Fitting a nanobody to a helical patch on a TetR regulator

A surface that mixes acidic, basic and nonpolar side chains poses an awkward problem: a binder must cover the greasy parts while compensating every polar group it takes away from water. Here that surface is a largely helical patch on a TetR family transcriptional regulator from Actinomycetes, and the binder is a nanobody. All structures and binding effects described here are computed, not measured.

Target sequence: MRREELLDAAEDLLCDQGSQALTLAAVAERAGCSKGGLLYHFSSKEALIKGMVERLIEDFDQLIAAQGHDTYTKNYLAATFAAVQSGRLRRWAVVTGASGNLYLLAPLRVAMARWHREGLGSEPDPAAAQIVRLACEGLWDVATHDPDLYDDDHYAELKRRLLDLLPA

Starting nanobody: QVQLVETGGGLVQPGGSLKLSCAASGSISDFPIVGWYRQAPGKQRELVATMLRKYPIFSEDSVKGRFTISRDNAKNTVYLQMNSLKPEDTAVYYCNAKNVSGGTLNYWGQGTQVTVSS

Predicted structure:
Amino acid sequence: MRREELLDAAEDLLCDQGSQALTLAAVAERAGCSKGGLLYHFSSKEALIKGMVERLIEDFDQLIAAQGHDTYTKNYLAATFAAVQSGRLRRWAVVTGASGNLYLLAPLRVAMARWHREGLGSEPDPAAAQIVRLACEGLWDVATHDPDLYDDDHYAELKRRLLDLLPA
Amino acid sequence: QVQLVETGGGLVQPGGSLKLSCAASGSISDFPIVGWYRQAPGKQRELVATMLRKYPIFSEDSVKGRFTISRDNAKNTVYLQMNSLKPEDTAVYYCNAKNVSGGTLNYWGQGTQVTVSS
Repeated sequence: MRREELLDAAEDLLCDQGSQALTLAAVAERAGCSKGGLLYHFSSKEALIKGMVERLIEDFDQLIAAQGHDTYTKNYLAATFAAVQSGRLRRWAVVTGASGNLYLLAPLRVAMARWHREGLGSEPDPAAAQIVRLACEGLWDVATHDPDLYDDDHYAELKRRLLDLLPA
Repeated sequence: QVQLVETGGGLVQPGGSLKLSCAASGSISDFPIVGWYRQAPGKQRELVATMLRKYPIFSEDSVKGRFTISRDNAKNTVYLQMNSLKPEDTAVYYCNAKNVSGGTLNYWGQGTQVTVSS
């Protein structure tokens, strides 16, 4: 039982009880392991938060890869809406909000720059791709601060309109 | 190299249920993304349901509320519980496992036939 299960316990604890509840002892108890077992994987609360941030970044890359469209930007668009509509955005907001240290968010800044630049020169219309990616970044920000601002019909229309900006 | 083998298909009456299993020859926990696809005669293969880690992230509209994807990493198995089956669910069902970290791994099973007929 290991790193993955500890990260799951930490995310669940944050979502259920807020950042004040996040302690190594509470995570170990929730995961059903000793504090020593947790410390083998995470030497501090900061290491645990960094691990959660890194996993969210990896999970978004996996989600993009799962979409199956013919361009990176179409996959990025579809992954953004899948994440927003599946409730994973709340977990993202809670994890990033638990970071009180700029160094804990550095991997996210690096990932955001990568997502913005990934394969842009290979897109059929690089300018349209850049616009769609910027809109998705804006949607992440809006949905993080006000997750109930749009209903499913509004999300479906936004996705359709953004997809229409990209070549077929 | 990982092999995926689907079982649990067969002939069932409309309204019936089946549970498909996908056994992996290696550790399924190495694949954050697992999914089920289906291909009906004369049609293109379509995505049915996907999980990212422990979270279901997609279900095709025509199967929502009827099909449930799950995984058991300890048993190296992915499942598809199919309830309230309809004739239009008739297809070959394929298991898929993906990991794109450090290089893309993408494996498919051979498929299992599901036939729903009265």

Numbering is sequential along each chain, with no antibody scheme applied. In the starting model, the binder's CDR1 and CDR3 loops meet around target Q62, while CDR2 reaches a charged region that includes target D59 and R88. Each step makes one swap in the parent, the best design so far, and only a swap that improves on it is carried forward.

Our model estimates that the first swap, L52T, greatly diminishes binding. In the parent, this CDR2 leucine rests against target D59. With threonine, no reliable bound arrangement emerges, so we can only infer that a small polar side chain is a poor substitute for that packing.

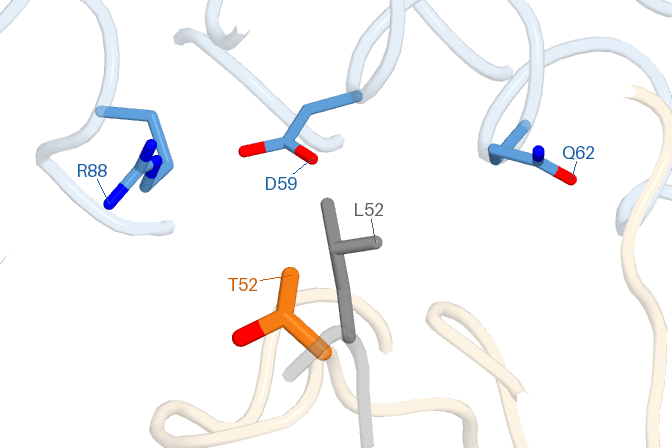
L52T, with the old side chain in gray, the new one in orange, and target D59, Q62 and R88 in blue. In every panel, a dashed line is a polar contact in that particular model; some don't hold up in repeat predictions, and the text doesn't count them.

In step 2, P32S is predicted to weaken binding severely. The CDR1 proline lies against target Q62, and the serine version cannot be placed on the target with confidence. Proline restricts the backbone, so the swap may cost loop shape as well as a contact.

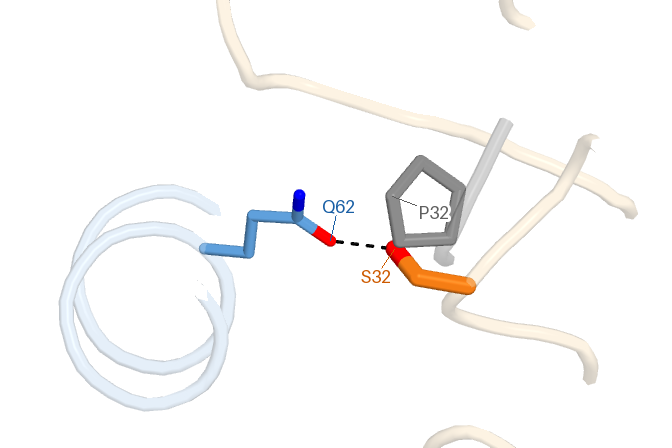
P32S beside target Q62.

Put simply, step 3's V100S is expected to make the binder stick less tightly. This CDR3 valine touches target Q62 and A65, and its backbone hydrogen-bonds to Q62. Serine bonds to target E58 instead, while binder R53 and S101 lose their links to E58 and binder N99 loses its bond to Q62. The new bond appears to come at the expense of a wider network.

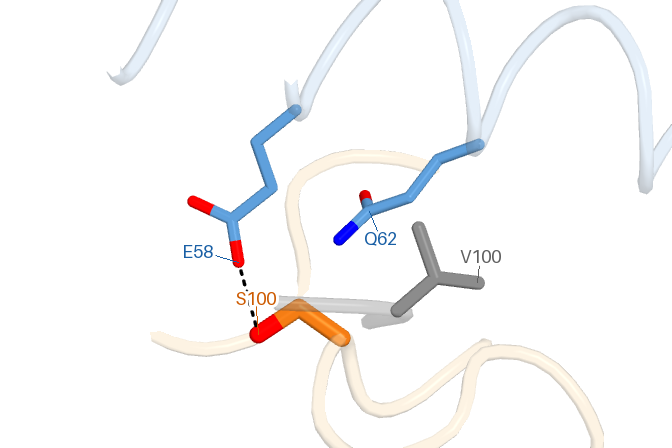
V100S near target E58 and Q62, with the old binder overlaid on the new pose.

In step 4, the F58I mutant looks like an improvement in the model. The CDR2 phenylalanine has no lasting contact, whereas isoleucine meets target L63, a natural pairing of aliphatic side chains. Binder I57 also reaches target A82 and binder K54 forms a salt bridge with target D8, although binder Y55 leaves target R91. I58 joins the parent.

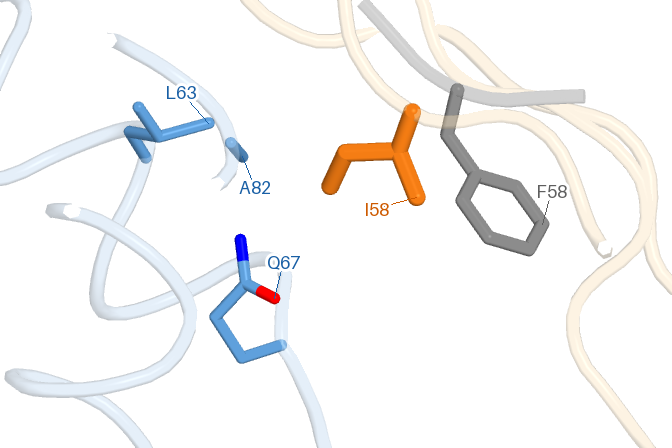
F58I with target L63, Q67 and A82.

The binder with R53E, step 5, is expected to bind far less avidly than the parent. This CDR2 arginine forms salt bridges with target E4, E58 and D59, despite lying near target R55. Glutamate would put negative charge among those acids, a plausible reason why no dependable complex is found.

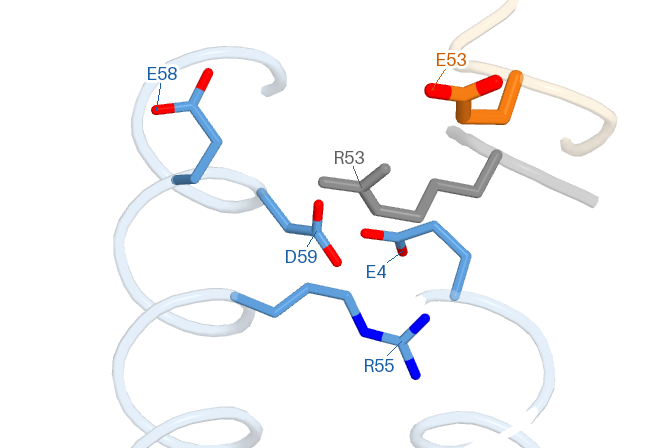
R53E among target E4, R55, E58 and D59.

For step 6, our model estimates that L52D sharply reduces binding. Aspartate pairs with target R88 and R91, but it also sits close to the like-charged target D59, where leucine used to rest. The binder shifts, gaining framework contacts with target A66 while its K54 loses target D8 and its I58 loses target L63. New salt bridges need not outweigh repulsion and lost packing.

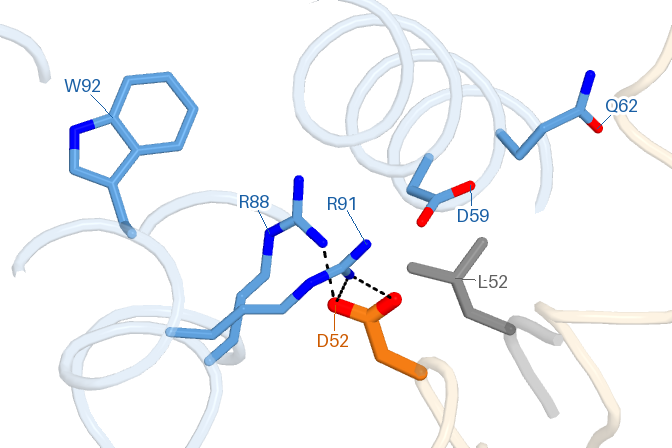
L52D with target D59, Q62, R88, R91 and W92.

In step 7, R53S is predicted to weaken binding greatly. Serine cannot make arginine's salt bridges, and again no trustworthy pose results. Since a neutral replacement also fares badly, repulsion is unlikely to be the whole story of step 5: this parent seems to need what the arginine supplies.

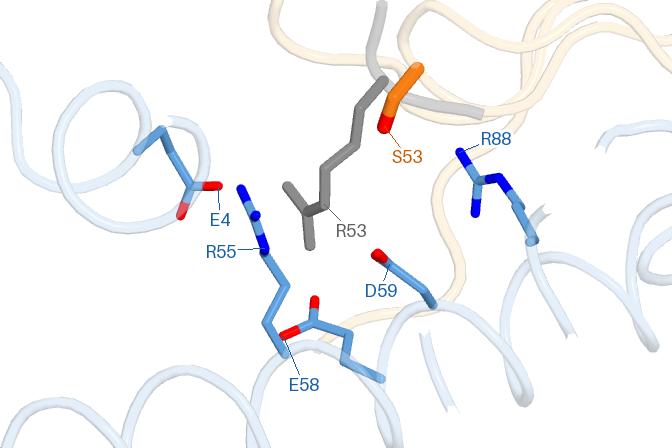
R53S with target E4, R55, E58, D59 and R88.

Step 8, N99Q, makes the modelled binder stick much less tightly. The CDR3 asparagine hydrogen-bonds to target Q62. Glutamine offers the same amide one carbon farther out, yet finds no stable partner, and binder S101 loses its own bond to Q62. Reach seems to matter as much as the functional group.

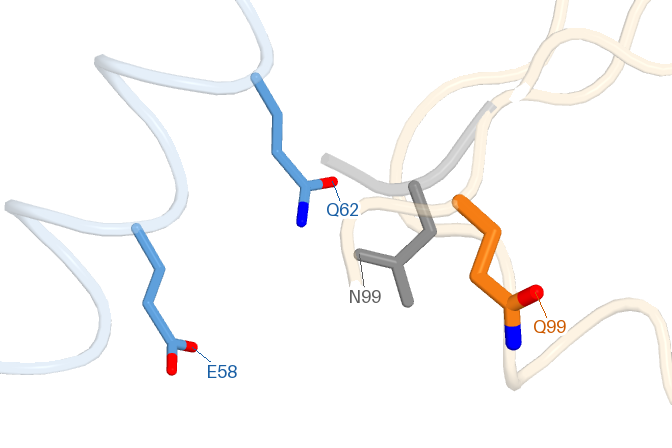
N99Q near target E58 and Q62.

The L52V mutant of step 9 looks like a setback in the prediction. The shorter valine touches target L63 in place of D59. Meanwhile binder I58 loses L63 and binder K54 loses its bridge to target D8, so the cost may lie partly with the neighbours.

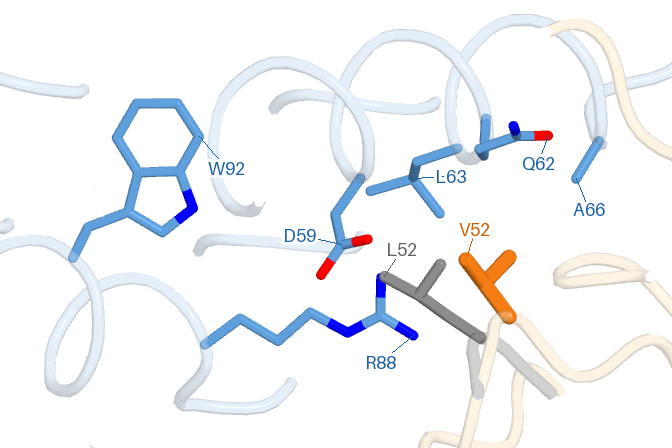
L52V with target D59, Q62, L63, A66, R88 and W92.

With L52I, step 10, the binder is expected to hold the target less avidly than the parent does. Isoleucine keeps the contact with target D59, but binder K54 and I58 suffer the same losses as with valine. Binder Y55 gains a hydrogen bond to target R91, while K54 comes near that arginine's like charge. Even moving a side-chain branch appears to unsettle the loop.

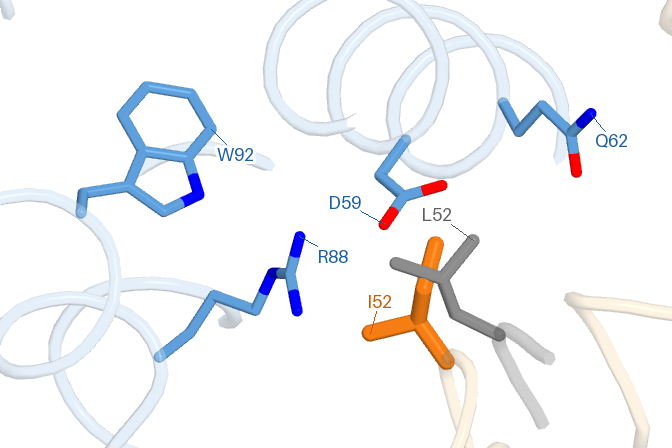
L52I beside target D59, Q62, R88 and W92.

Our model estimates that L52M, step 11, diminishes binding by a wide margin. Methionine spreads across target D59, Q62 and L63, and binder D30 gains a salt bridge with target R2. However, the same K54 and I58 contacts vanish, as does the backbone bond from binder V100 to target Q62. The longer side chain may be displacing interactions worth more than its own.

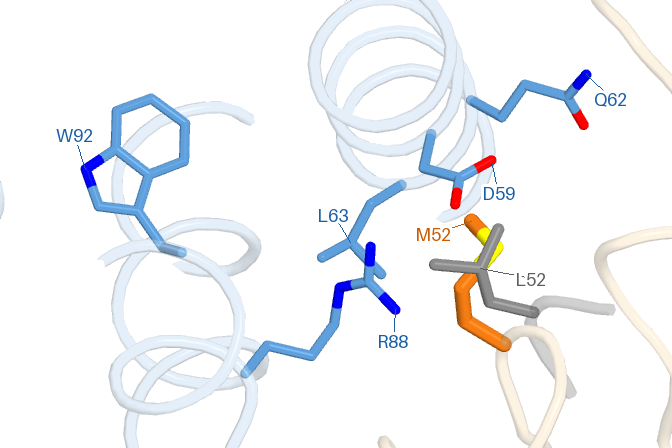
L52M with target D59, Q62, L63, R88 and W92.

In step 12, K54R is predicted to strengthen binding. Where the CDR2 lysine pairs only with target D8, arginine engages D8, E11 and D12, and binder Y55 adds a hydrogen bond to E11. Arginine's broad guanidinium group suits a cluster of carboxylates, apparently enough to offset nearby target R91. The parent now carries F58I+K54R.

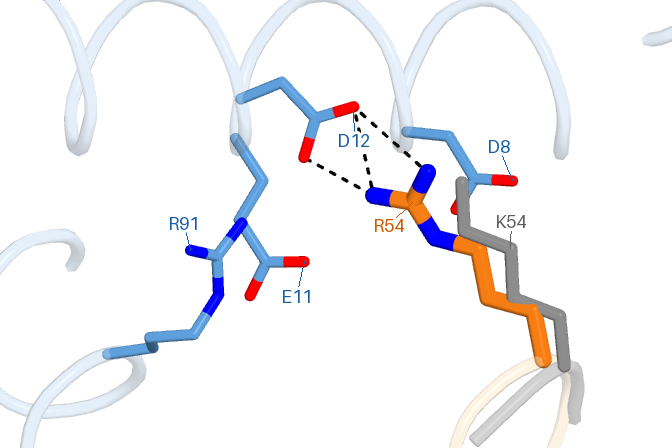
K54R with target D8, E11, D12 and R91.

Step 13, L52P, makes the modelled binder stick more tightly. Leucine lies against target D59 and W92 in this parent, whereas proline settles on target L63 and A66 as the pose shifts. Binder I33 gains target A65, and framework L47 meets target Q67 and G68. Binder R53 leaves target E4 and R55, and binder R54 now pairs with target E4 and D59.

Unlike the other replacements tried here, proline constrains the backbone, which may favor this new seating on nonpolar side chains. It is also the only one tried alongside binder R54, so its benefit could depend on that arginine. The parent becomes F58I+K54R+L52P.

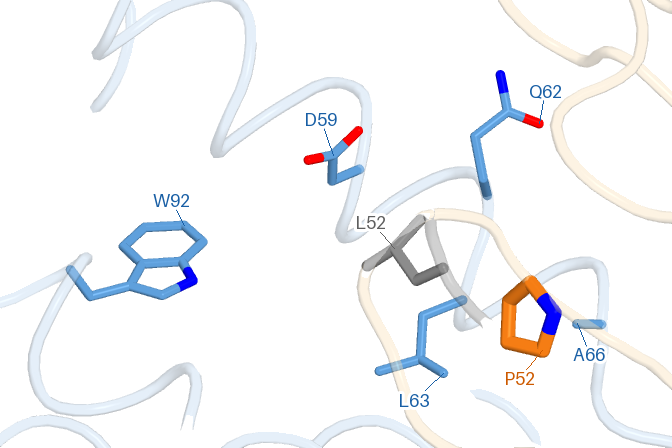
L52P with target D59, Q62, L63, A66 and W92.

In step 14, the R54V mutant looks like a move backward in the model. Valine still touches target D59 and R88, but gives up the salt bridges to target E4 and D59 and a backbone hydrogen bond with R88. Binder R53 picks up a bridge to D59, seemingly too little to compensate.

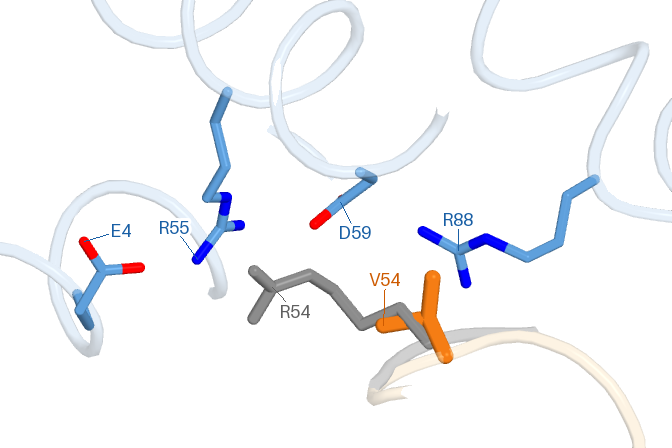
R54V near target E4, R55, D59 and R88.

The binder with R54K, step 15, is predicted to bind less avidly than the parent. Lysine keeps the positive charge but pairs with target D8 in place of E4 and D59, while staying close to the like charges of target R55 and R88. Arginine is thus preferred in both poses, which suggests that its shape and hydrogen bonding matter beyond charge alone.

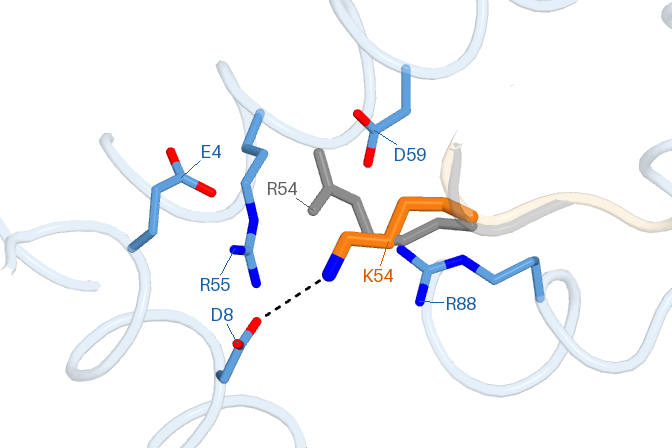
R54K with target E4, D8, R55, D59 and R88.

Our model estimates that N99T, step 16, reduces binding. Threonine does not keep asparagine's hydrogen bond to target Q62, and binder V100 and S101 lose theirs too. Together with step 8, this suggests that asparagine has the geometry to organize CDR3 around that glutamine.

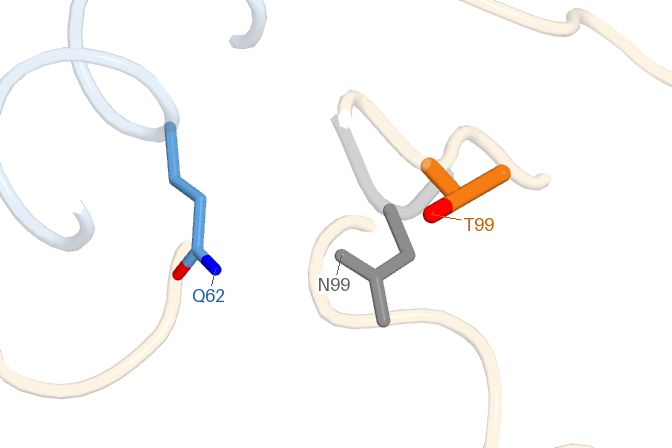
N99T beside target Q62.

The best design overall is L52P+K54R+F58I, with every retained swap in CDR2. It is predicted to bind far better than the starting nanobody, and its interface is modelled with confidence.

Final sequence: QVQLVETGGGLVQPGGSLKLSCAASGSISDFPIVGWYRQAPGKQRELVATMPRRYPIISEDSVKGRFTISRDNAKNTVYLQMNSLKPEDTAVYYCNAKNVSGGTLNYWGQGTQVTVSS

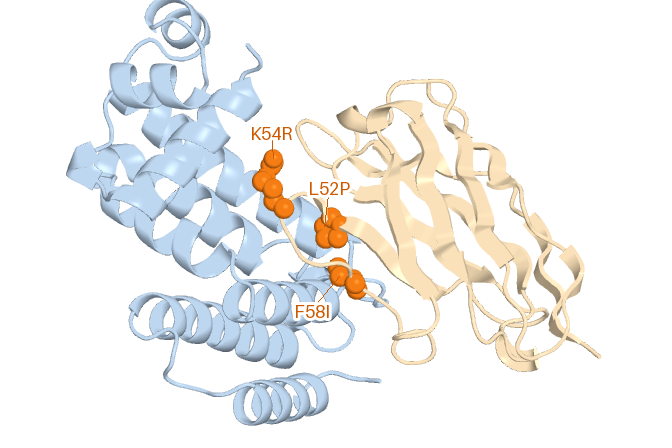
The final complex, with the target in pale blue, the binder in pale orange, and the side chains changed by L52P+K54R+F58I as orange spheres.

The predictions favor a binder that closely surrounds target Q62, with packing from binder P32, I33 and V100 and hydrogen bonds from N99, S101 and the V100 backbone. Next to this, target L63 and A66 suit compact nonpolar partners, here proline at binder position 52 and isoleucine at 58. Binder Y55 extends the packing to target A83 and R88, while binder T50 and K98 bond to the target backbone at A66 and A65, respectively. Target E4 and D59 call for a well-placed arginine, supplied by binder position 53 in the earlier pose and by 54 in the final one.

The same predictions argue against serine at binder positions 32 and 100, a longer or shorter polar residue at 99, and valine or lysine at 54. In the earlier pose they also disfavor glutamate or serine at 53, and threonine, aspartate or even leucine's close hydrophobic relatives at 52. On this surface, an added contact is worth judging by what it does to the contacts around it.